# Tuning an antibody Fv against ribosome-binding factor A

The target is ribosome-binding factor A from Gemella, a bacterial protein that helps the small ribosomal subunit mature. The site is a strongly basic surface formed by the N-terminus, the helix that follows it and two loops.

Target sequence: MSELRVNRLAEQIKKEITYVLATKVKNHDLGFVTVTEVALTGDYSQAKVFYTVLGGEREKEKTKEAFKKIKGFVKSEVAKKIKIRKFPELIFQYDTTAEYALHIESLIASVSKKENNEE

Starting Fv: VH: EVQLVQSGAEVKKPGESLKISCKGSGYTFTSHYIGWVRQMPGKGLEWMGDIDPSDSETYYSEKFKVQVTISADKSISTAYLQWSSLKASDTAMYYCARLAGPIMLYFDYWGQGTLVTVSS VL: DIVMTQTPLSLSVTPGQPASISCRSSQSLLLDPDISLLHWYLQKPGQSPQLLIYEASNRFEGVPDRFSGSGSGTDFTLKISRVEAEDVGVYYCMQEVEDPLTFGQGTKVEIK

In silico complex, binder last:
Amino acid sequence: MSELRVNRLAEQIKKEITYVLATKVKNHDLGFVTVTEVALTGDYSQAKVFYTVLGGEREKEKTKEAFKKIKGFVKSEVAKKIKIRKFPELIFQYDTTAEYALHIESLIASVSKKENNEE
Amino acid sequence: EVQLVQSGAEVKKPGESLKISCKGSGYTFTSHYIGWVRQMPGKGLEWMGDIDPSDSETYYSEKFKVQVTISADKSISTAYLQWSSLKASDTAMYYCARLAGPIMLYFDYWGQGTLVTVSS
Amino acid sequence: DIVMTQTPLSLSVTPGQPASISCRSSQSLLLDPDISLLHWYLQKPGQSPQLLIYEASNRFEGVPDRFSGSGSGTDFTLKISRVEAEDVGVYYCMQEVEDPLTFGQGTKVEIK
């Protein structure tokens, strides 16, 4: 019905999650995280939070495990700022779109090498 | 077509209990909240509260929170408003209405109303 | 609580003439710069309320285009370009910004 209202809510959630991760989370394993997009499911029960993190596979795994530990806290803090009846569950997912773009640039930079990476 | 059909008019005495109903049809009942709105004789509209039928989570106006109970039975697509002890001041028309969505809290379809008369 | 104030409280209109109803809120109803959480209902005599306008300016399905809503923030207007006999009733605005959801006191529209 109001696609505009849904998109505004998703942007507001993105903003507040970014703030909480930057200022209120003390988990060392989180790393340097950037929230790239928030997408609400059709029934508004879940918010998919897409992110990237600096580093390789080790850092990605640490960040993934850190999110499992902190997602309840993040949801609670964000829900304080966003006044809706039922705040969605947060589902954190690594944003492979950004990783694919960086991988292609890396291959271009390594001009003299034959390399086939899948990331 | 979306329809909300309410139970019939009630004539009660002070101190009696009452449970009125609102049956939804023509849509997925659990996808929309059901709200209750009071209209006292000759007066405007007052939001009393609403319920998410999918999990029975309720939201009350502080004015009505202690006075009424809102409930739902999703297996029969029905919401309820009930009093444990009616007062003469509860005499009013009571409407149920469907909220447009989980984050759109305006009433898109309304029941026909249930007149409750409480007299000593 | 957000107080919603309607003016006038009563309006007599010659059929075919325009009508204008004001609704003013005690606090901003903006969700963001483009969306105001203000809605309009009509209660015809002996009937339940019906939705006319949602989010300040959007007509609900089946509502004739002679009804239009405008305004933003705290000051809103419902206009009927050419009043018909079936438009008689009480018009209410309502805010969706915070609980309790609150209505204006109503504007009774009658035909002269």

Antibody residues carry H: or L: for the heavy or light chain and are numbered sequentially along each; target residues have no prefix. The structures and all changes in binding are computed predictions, not measurements.

In the starting model, the light chain meets the helix, pairing L:E55 and L:E96 with R5, and L:D32 and L:D34 with R8. In one target loop, R85 forms salt bridges with H:D50 and L:D99, and K86 with H:D52, H:D55 and H:E57. CDR-H3 touches the helix, R85 and, in the other loop, Y44.

## Trial 1: H:D52Y and H:M104S

H:D52Y replaces one of the CDR-H2 acids around K86, and H:M104S shortens a CDR-H3 methionine that lies against R5. Against the starting design, the pair likely wins on binding, and it becomes the running best.

H:Y52 now rests against K86, as do H:Y33 and H:P102, while H:S104 only grazes M1 and R5. H:I103 gains M1 but loses V6 and its backbone hydrogen bond to R5. With other acids still beside it, K86 may profit more from a ring along its aliphatic stem than from another charge, although either mutation could account for the gain.

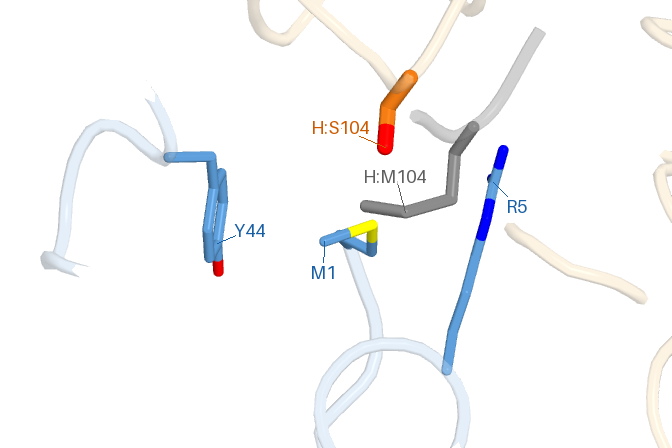
H:M104S is shown with the old side chain in gray, the new one in orange, and target residues M1, R5 and Y44 in blue. Dashes in these pictures mark polar contacts in a single prediction; a bond that most other predictions lack is treated as absent in the text.

## Trial 2: H:P102R

The CDR-H3 proline replaced here sits against Y44 and K86. H:P102R is predicted to tighten the hold on the target relative to the running best, and it is carried forward.

The arginine lies along S45 and K86 and hydrogen-bonds to the backbone of Y44 and K86. Adding a cation to a basic site looks unpromising, but backbone carbonyls accept hydrogen bonds whatever the side chains nearby. Arginine probably helps by offering reach and donors that proline lacks.

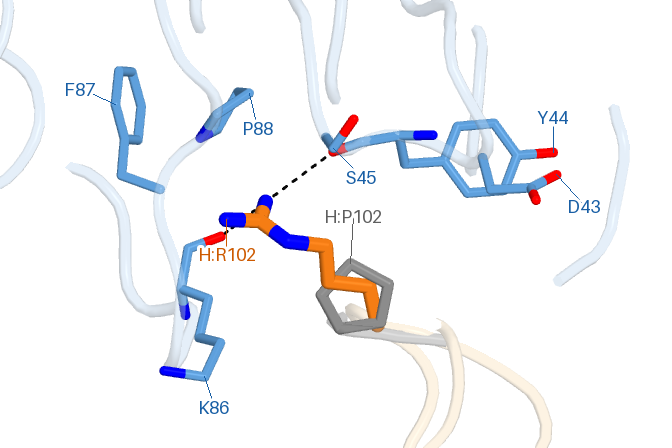
H:P102R is shown among target residues D43 to S45 and K86 to P88.

## Trial 3: L:P33Y

L:P33 has no steady contact with the target, but sits in CDR-L1 between the aspartates that engage R8. Evaluating L:P33Y gives a looser predicted binder than the running best, so the proline stays.

The tyrosine only brushes R8. Meanwhile, L:D32 loses its salt bridge to R8, and H:R102 its hydrogen bond to the K86 backbone. The proline may serve to restrain the loop so that the neighboring acid faces its partner.

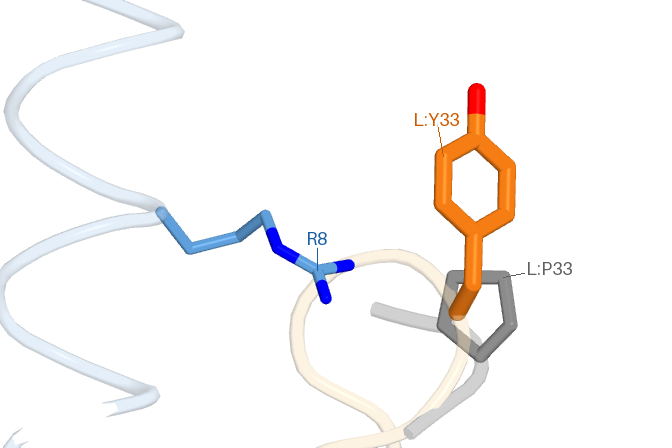
L:P33Y is shown beside target residue R8.

## Trial 4: H:S31K and H:G101D

H:S31, in CDR-H1, makes only glancing contact with D43, and H:G101, in CDR-H3, has no consistent partner. With H:S31K and H:G101D, the antibody is expected to bind more tightly, and both join the running best.

H:K31 forms a salt bridge with D43, an acid in this otherwise basic site. H:D101 hydrogen-bonds to the M1 backbone and leans on Y44, and H:S104 gains a hydrogen bond to R5. Two largely idle positions thus acquire polar partners, which plausibly explains the gain, though this trial cannot apportion it.

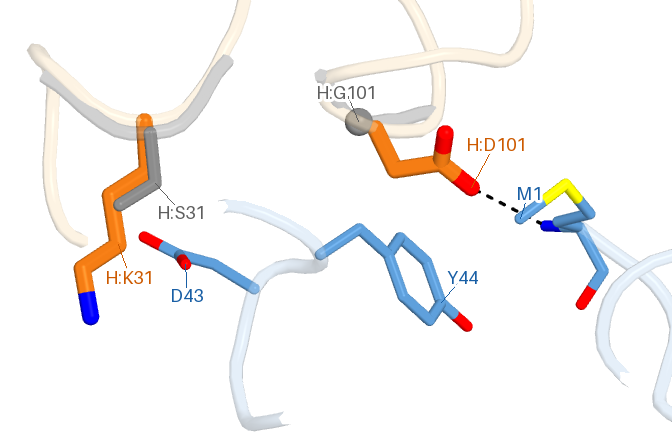
H:S31K and H:G101D are shown with target residues M1, D43 and Y44.

## Trial 5: H:D101R and L:D99R

These mutations reverse two charges: that of H:D101, which touches M1 and Y44, and that of L:D99 in CDR-L3, which pairs with R85. Against the running best, the variant likely loses on binding by a wide margin, and it is dropped.

The antibody can no longer be placed reliably on the target, so there are no new contacts to interpret. Repulsion is a reasonable guess when two acids become bulky cations facing a basic surface.

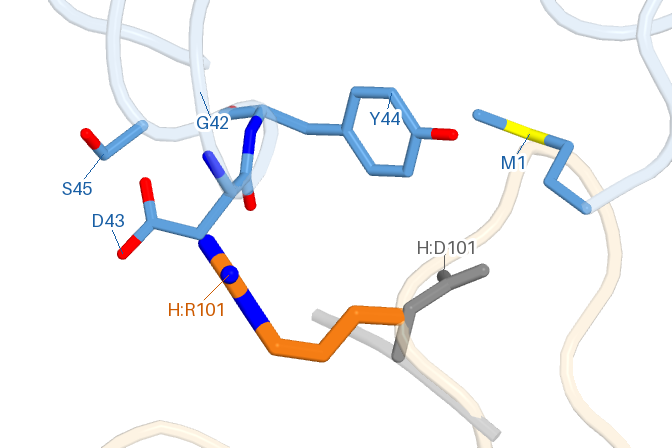
H:D101R, overlaid on the earlier design's pose, is shown near target residues M1 and G42 to S45.

## Trial 6: H:Y59E and L:L37E

Glutamates replace H:Y59, which lies against R85, and L:L37, which lies against R5. Together they leave the modelled grip looser than that of the running best, and neither is kept.

H:E59 still touches R85 but forms no salt bridge. L:E37 does form one with R5, while H:S104 loses its hydrogen bond to that residue. Both arginines already have acidic partners, so further carboxylates may not repay the cost of shedding water and replacing nonpolar surface.

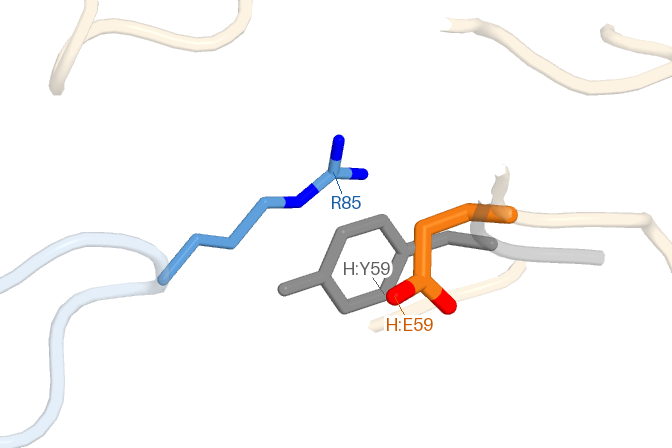
H:Y59E is shown next to target residue R85.

## Trial 7: L:D32S and L:E96R

L:D32 lies against R8 and pairs with its charge, while L:E96 forms a salt bridge with R5. The variant carrying L:D32S and L:E96R is computed to be a weaker binder than the running best, and it is set aside.

H:S104 loses its hydrogen bond to R5, L:S32 has no lasting contact, and L:R96 puts a positive charge near R85. H:R102 picks up contact with Y44, and L:D34 shifts its packing from R8 to L4. The lost salt bridges and added repulsion probably outweigh these new contacts.

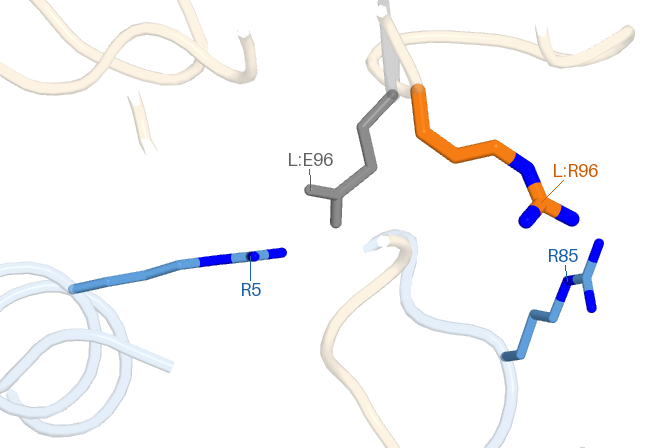
L:E96R is shown with target residues R5 and R85.

## Trial 8: H:D101H

This mutation changes only the aspartate that bonds to the M1 backbone and touches Y44. With H:D101H, the antibody is expected to bind less tightly than the running best, so the aspartate remains.

Histidine preserves both interactions and adds packing against M1. However, the hydrogen bond from H:S104 to R5 disappears, and H:K31 no longer nestles against D43. A small acid may suit the space near the target's N-terminus better than a ring that unsettles its neighbors.

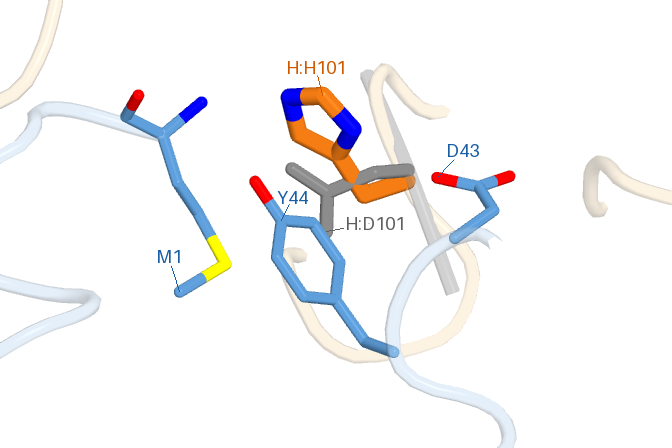
H:D101H is shown with target residues M1, D43 and Y44.

## Trial 9: H:K31Q

H:K31Q puts a neutral amide in place of the lysine paired with D43. Against the running best, it likely ties on binding, and the lysine is retained.

Glutamine scarcely reaches D43, and H:R102 loses its hydrogen bond to the K86 backbone. Neither that bond nor the salt bridge seems essential, perhaps because water readily substitutes. This hints that H:G101D matters more in trial 4, although it is not tested alone.

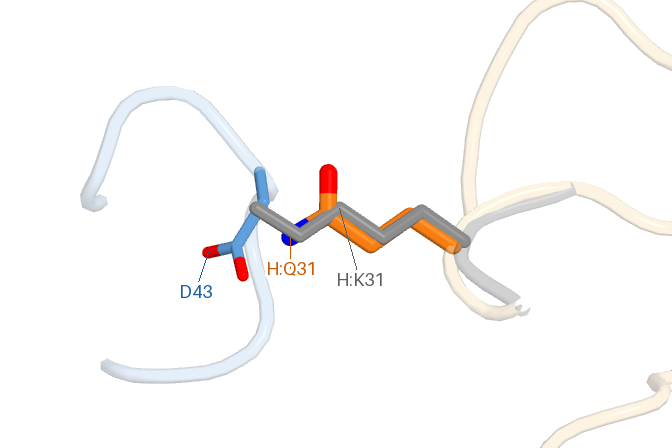
H:K31Q is shown beside target residue D43.

## Trial 10: H:D101L and L:D34I

Hydrophobic residues replace H:D101, the partner of M1 and Y44, and L:D34, which forms a salt bridge with R8. The two mutations leave the predicted hold far looser than that of the running best, and both are discarded.

H:L101 touches M1 and Y44 but lacks the backbone hydrogen bond. L:I34 gives up R8 and merely skims L4, and L:E55 loses its packing against S2. Nonpolar contact appears to be a poor substitute for these polar interactions, though each mutation's share is unknown.

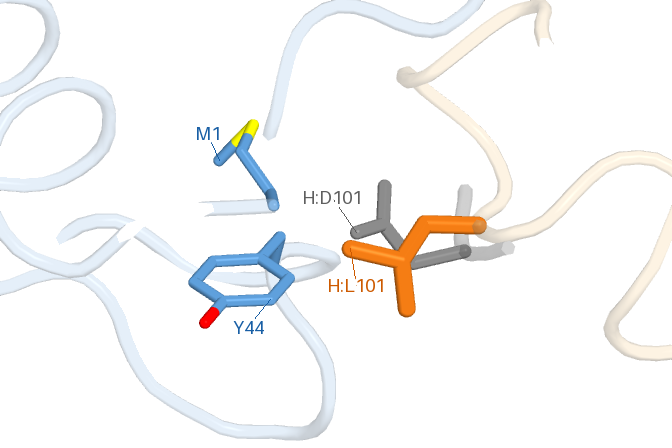
H:D101L is shown with target residues M1 and Y44.

## Trial 11: L:E55V

L:E55, in CDR-L2, lies against S2 and R5, hydrogen-bonding to the backbone and side chain of S2 and pairing with the charge of R5. Evaluating L:E55V gives a much weaker predicted binder than the running best, so the glutamate stays.

Valine keeps only a faint contact with R5. The losses spread: H:Y106 no longer bonds to the M1 backbone, L:Y54 leaves S2, and L:L31 leaves R5. This single mutation suggests that the glutamate positions the target's N-terminal segment for both antibody chains.

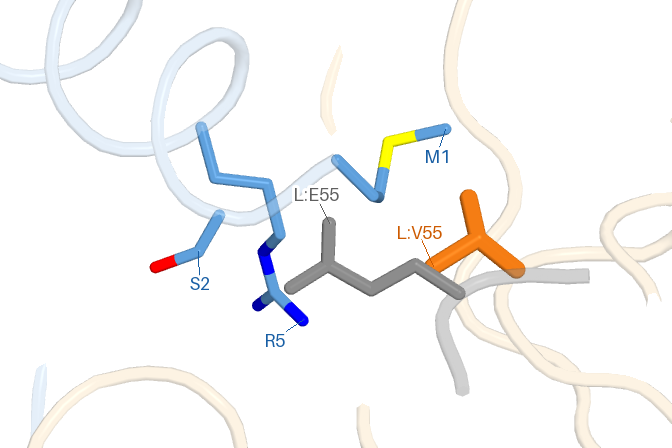
L:E55V is shown with target residues M1, S2 and R5.

## Trial 12: H:I103S and L:L37G

H:I103 sits among M1, Y44 and I84, linking three parts of the site, and L:L37 flanks R5. With H:I103S and L:L37G, the antibody is expected to bind far less tightly, and the running best stands.

H:S103 keeps M1 and makes a backbone hydrogen bond to R5, but loses Y44 and I84. L:G37 makes no stable contact. The hold on R8 also frays, as the L:D32 salt bridge and the packing from L:D34 and L:I35 vanish. Removing this much hydrophobic bulk probably leaves gaps, and glycine may also slacken CDR-L1.

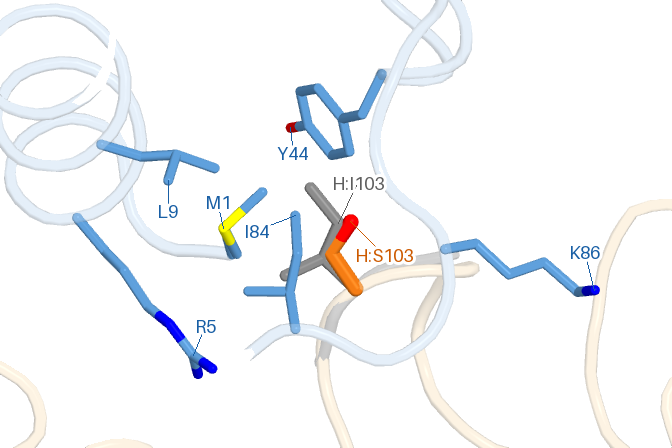
H:I103S is shown among target residues M1, R5, L9, Y44, I84 and K86.

## Trial 13: H:Y33P and H:L105F

H:Y33P removes a ring that contacts R85 and K86, while H:L105F enlarges a side chain resting on R85. Against the running best, the pair likely loses on binding and is not adopted.

H:F105 keeps R85, and H:Y52 now reaches it too, but H:P33 has no steady partner and H:K31 loses its salt bridge to D43. The missing tyrosine surface or a distorted CDR-H1 could be responsible, although a cost from the phenylalanine cannot be excluded.

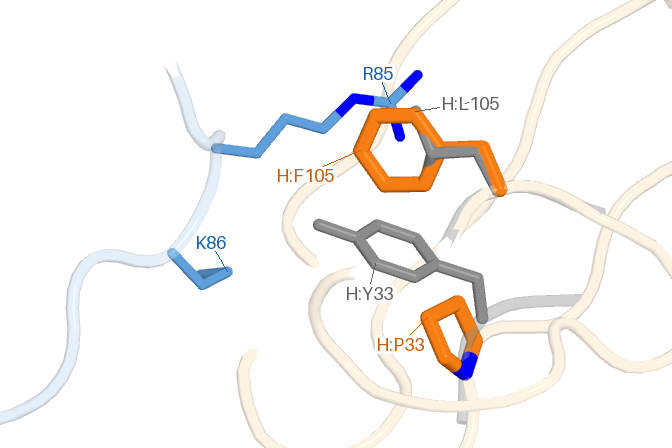
H:Y33P and H:L105F are shown with target residues R85 and K86.

## Trial 14: H:Y52I and H:R102Y

H:Y52 lies against K86, and H:R102 touches S45 and K86 while bonding to the backbone of Y44 and K86. H:Y52I with H:R102Y is predicted to loosen the hold relative to the running best, so neither is taken up.

H:I52 falls out of contact. H:Y102 covers Y44, S45 and K86 but makes no backbone hydrogen bonds, while H:Y33 loses K86 and H:I103 loses Y44. A thinner aromatic wall around K86 and the missing backbone bonds may both contribute.

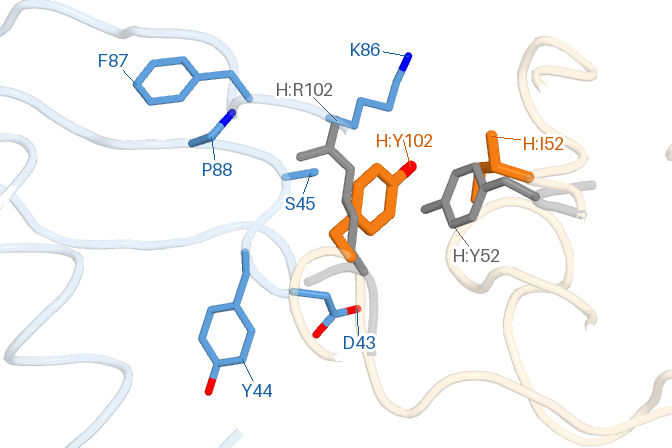
H:R102Y and H:Y52I are shown with target residues D43 to S45 and K86 to P88.

## Trial 15: H:S104P and L:E96D

Both positions engage R5, H:S104 through a hydrogen bond and L:E96 through a salt bridge. The variant carrying H:S104P and L:E96D is computed to be a far looser binder than the running best, and it is rejected.

No dependable bound arrangement emerges, so contacts cannot explain the result. Proline removes the hydroxyl and may bend CDR-H3, while the shorter aspartate may fall short of R5.

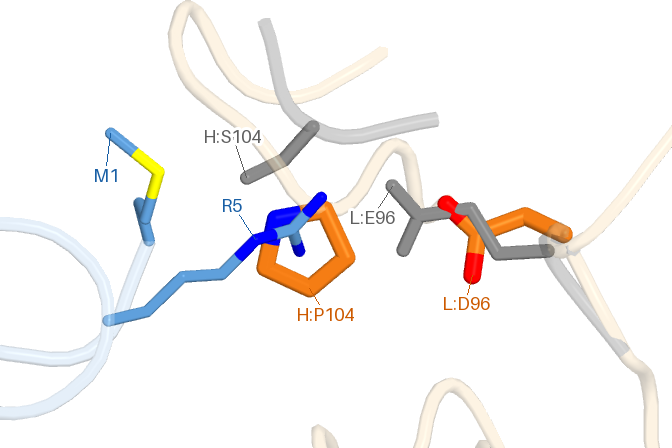
H:S104P and L:E96D, overlaid on the earlier design's pose, are shown with target residues M1 and R5.

## What this target wants from a binder

The overall best is the design from trial 4, carrying H:S31K, H:D52Y, H:G101D, H:P102R and H:M104S. It is predicted to bind far better than the starting Fv, and its interface is modelled with confidence.

Final Fv: VH: EVQLVQSGAEVKKPGESLKISCKGSGYTFTKHYIGWVRQMPGKGLEWMGDIYPSDSETYYSEKFKVQVTISADKSISTAYLQWSSLKASDTAMYYCARLADRISLYFDYWGQGTLVTVSS VL: DIVMTQTPLSLSVTPGQPASISCRSSQSLLLDPDISLLHWYLQKPGQSPQLLIYEASNRFEGVPDRFSGSGSGTDFTLKISRVEAEDVGVYYCMQEVEDPLTFGQGTKVEIK

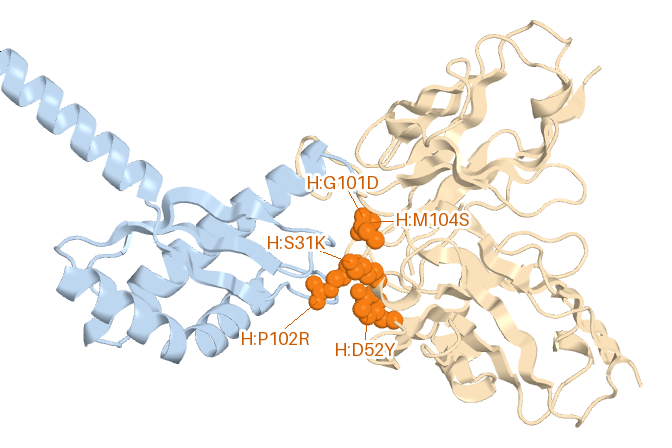
The whole final complex is shown with the target in pale blue, the antibody in pale orange, and the side chains that differ from the start as orange spheres.

The predictions favor well-placed acids around the target's basic residues. The clearest case is L:E55, which holds S2 and R5. The best design also keeps L:E96 at R5, L:D32 and L:D34 at R8, and L:D99 at R85, though these are changed only in paired mutations. H:D50 at R85, and H:D55 and H:E57 at K86, persist untested.

They also favor nonpolar surface alongside those charges: tyrosines at H:33, H:52 and H:59 around R85 and K86, leucine at L:37 beside R5, and isoleucine at H:103 among M1, Y44 and I84. This evidence likewise comes from pairs. In CDR-H3, single mutations support aspartate over histidine at H:101 and arginine over proline at H:102, both favored residues bonding to the target's backbone, while serine at H:104 offers a hydrogen bond to R5. H:31 accepts lysine or glutamine about equally.

The predictions argue against reversing the interface acids or making them hydrophobic, trading packing residues for extra acids, and moving away from proline at L:33. Variants with new prolines at H:33 or H:104 also fare worse. On this basic site, predicted binding seems to depend more on where each charge sits than on how acidic the antibody is.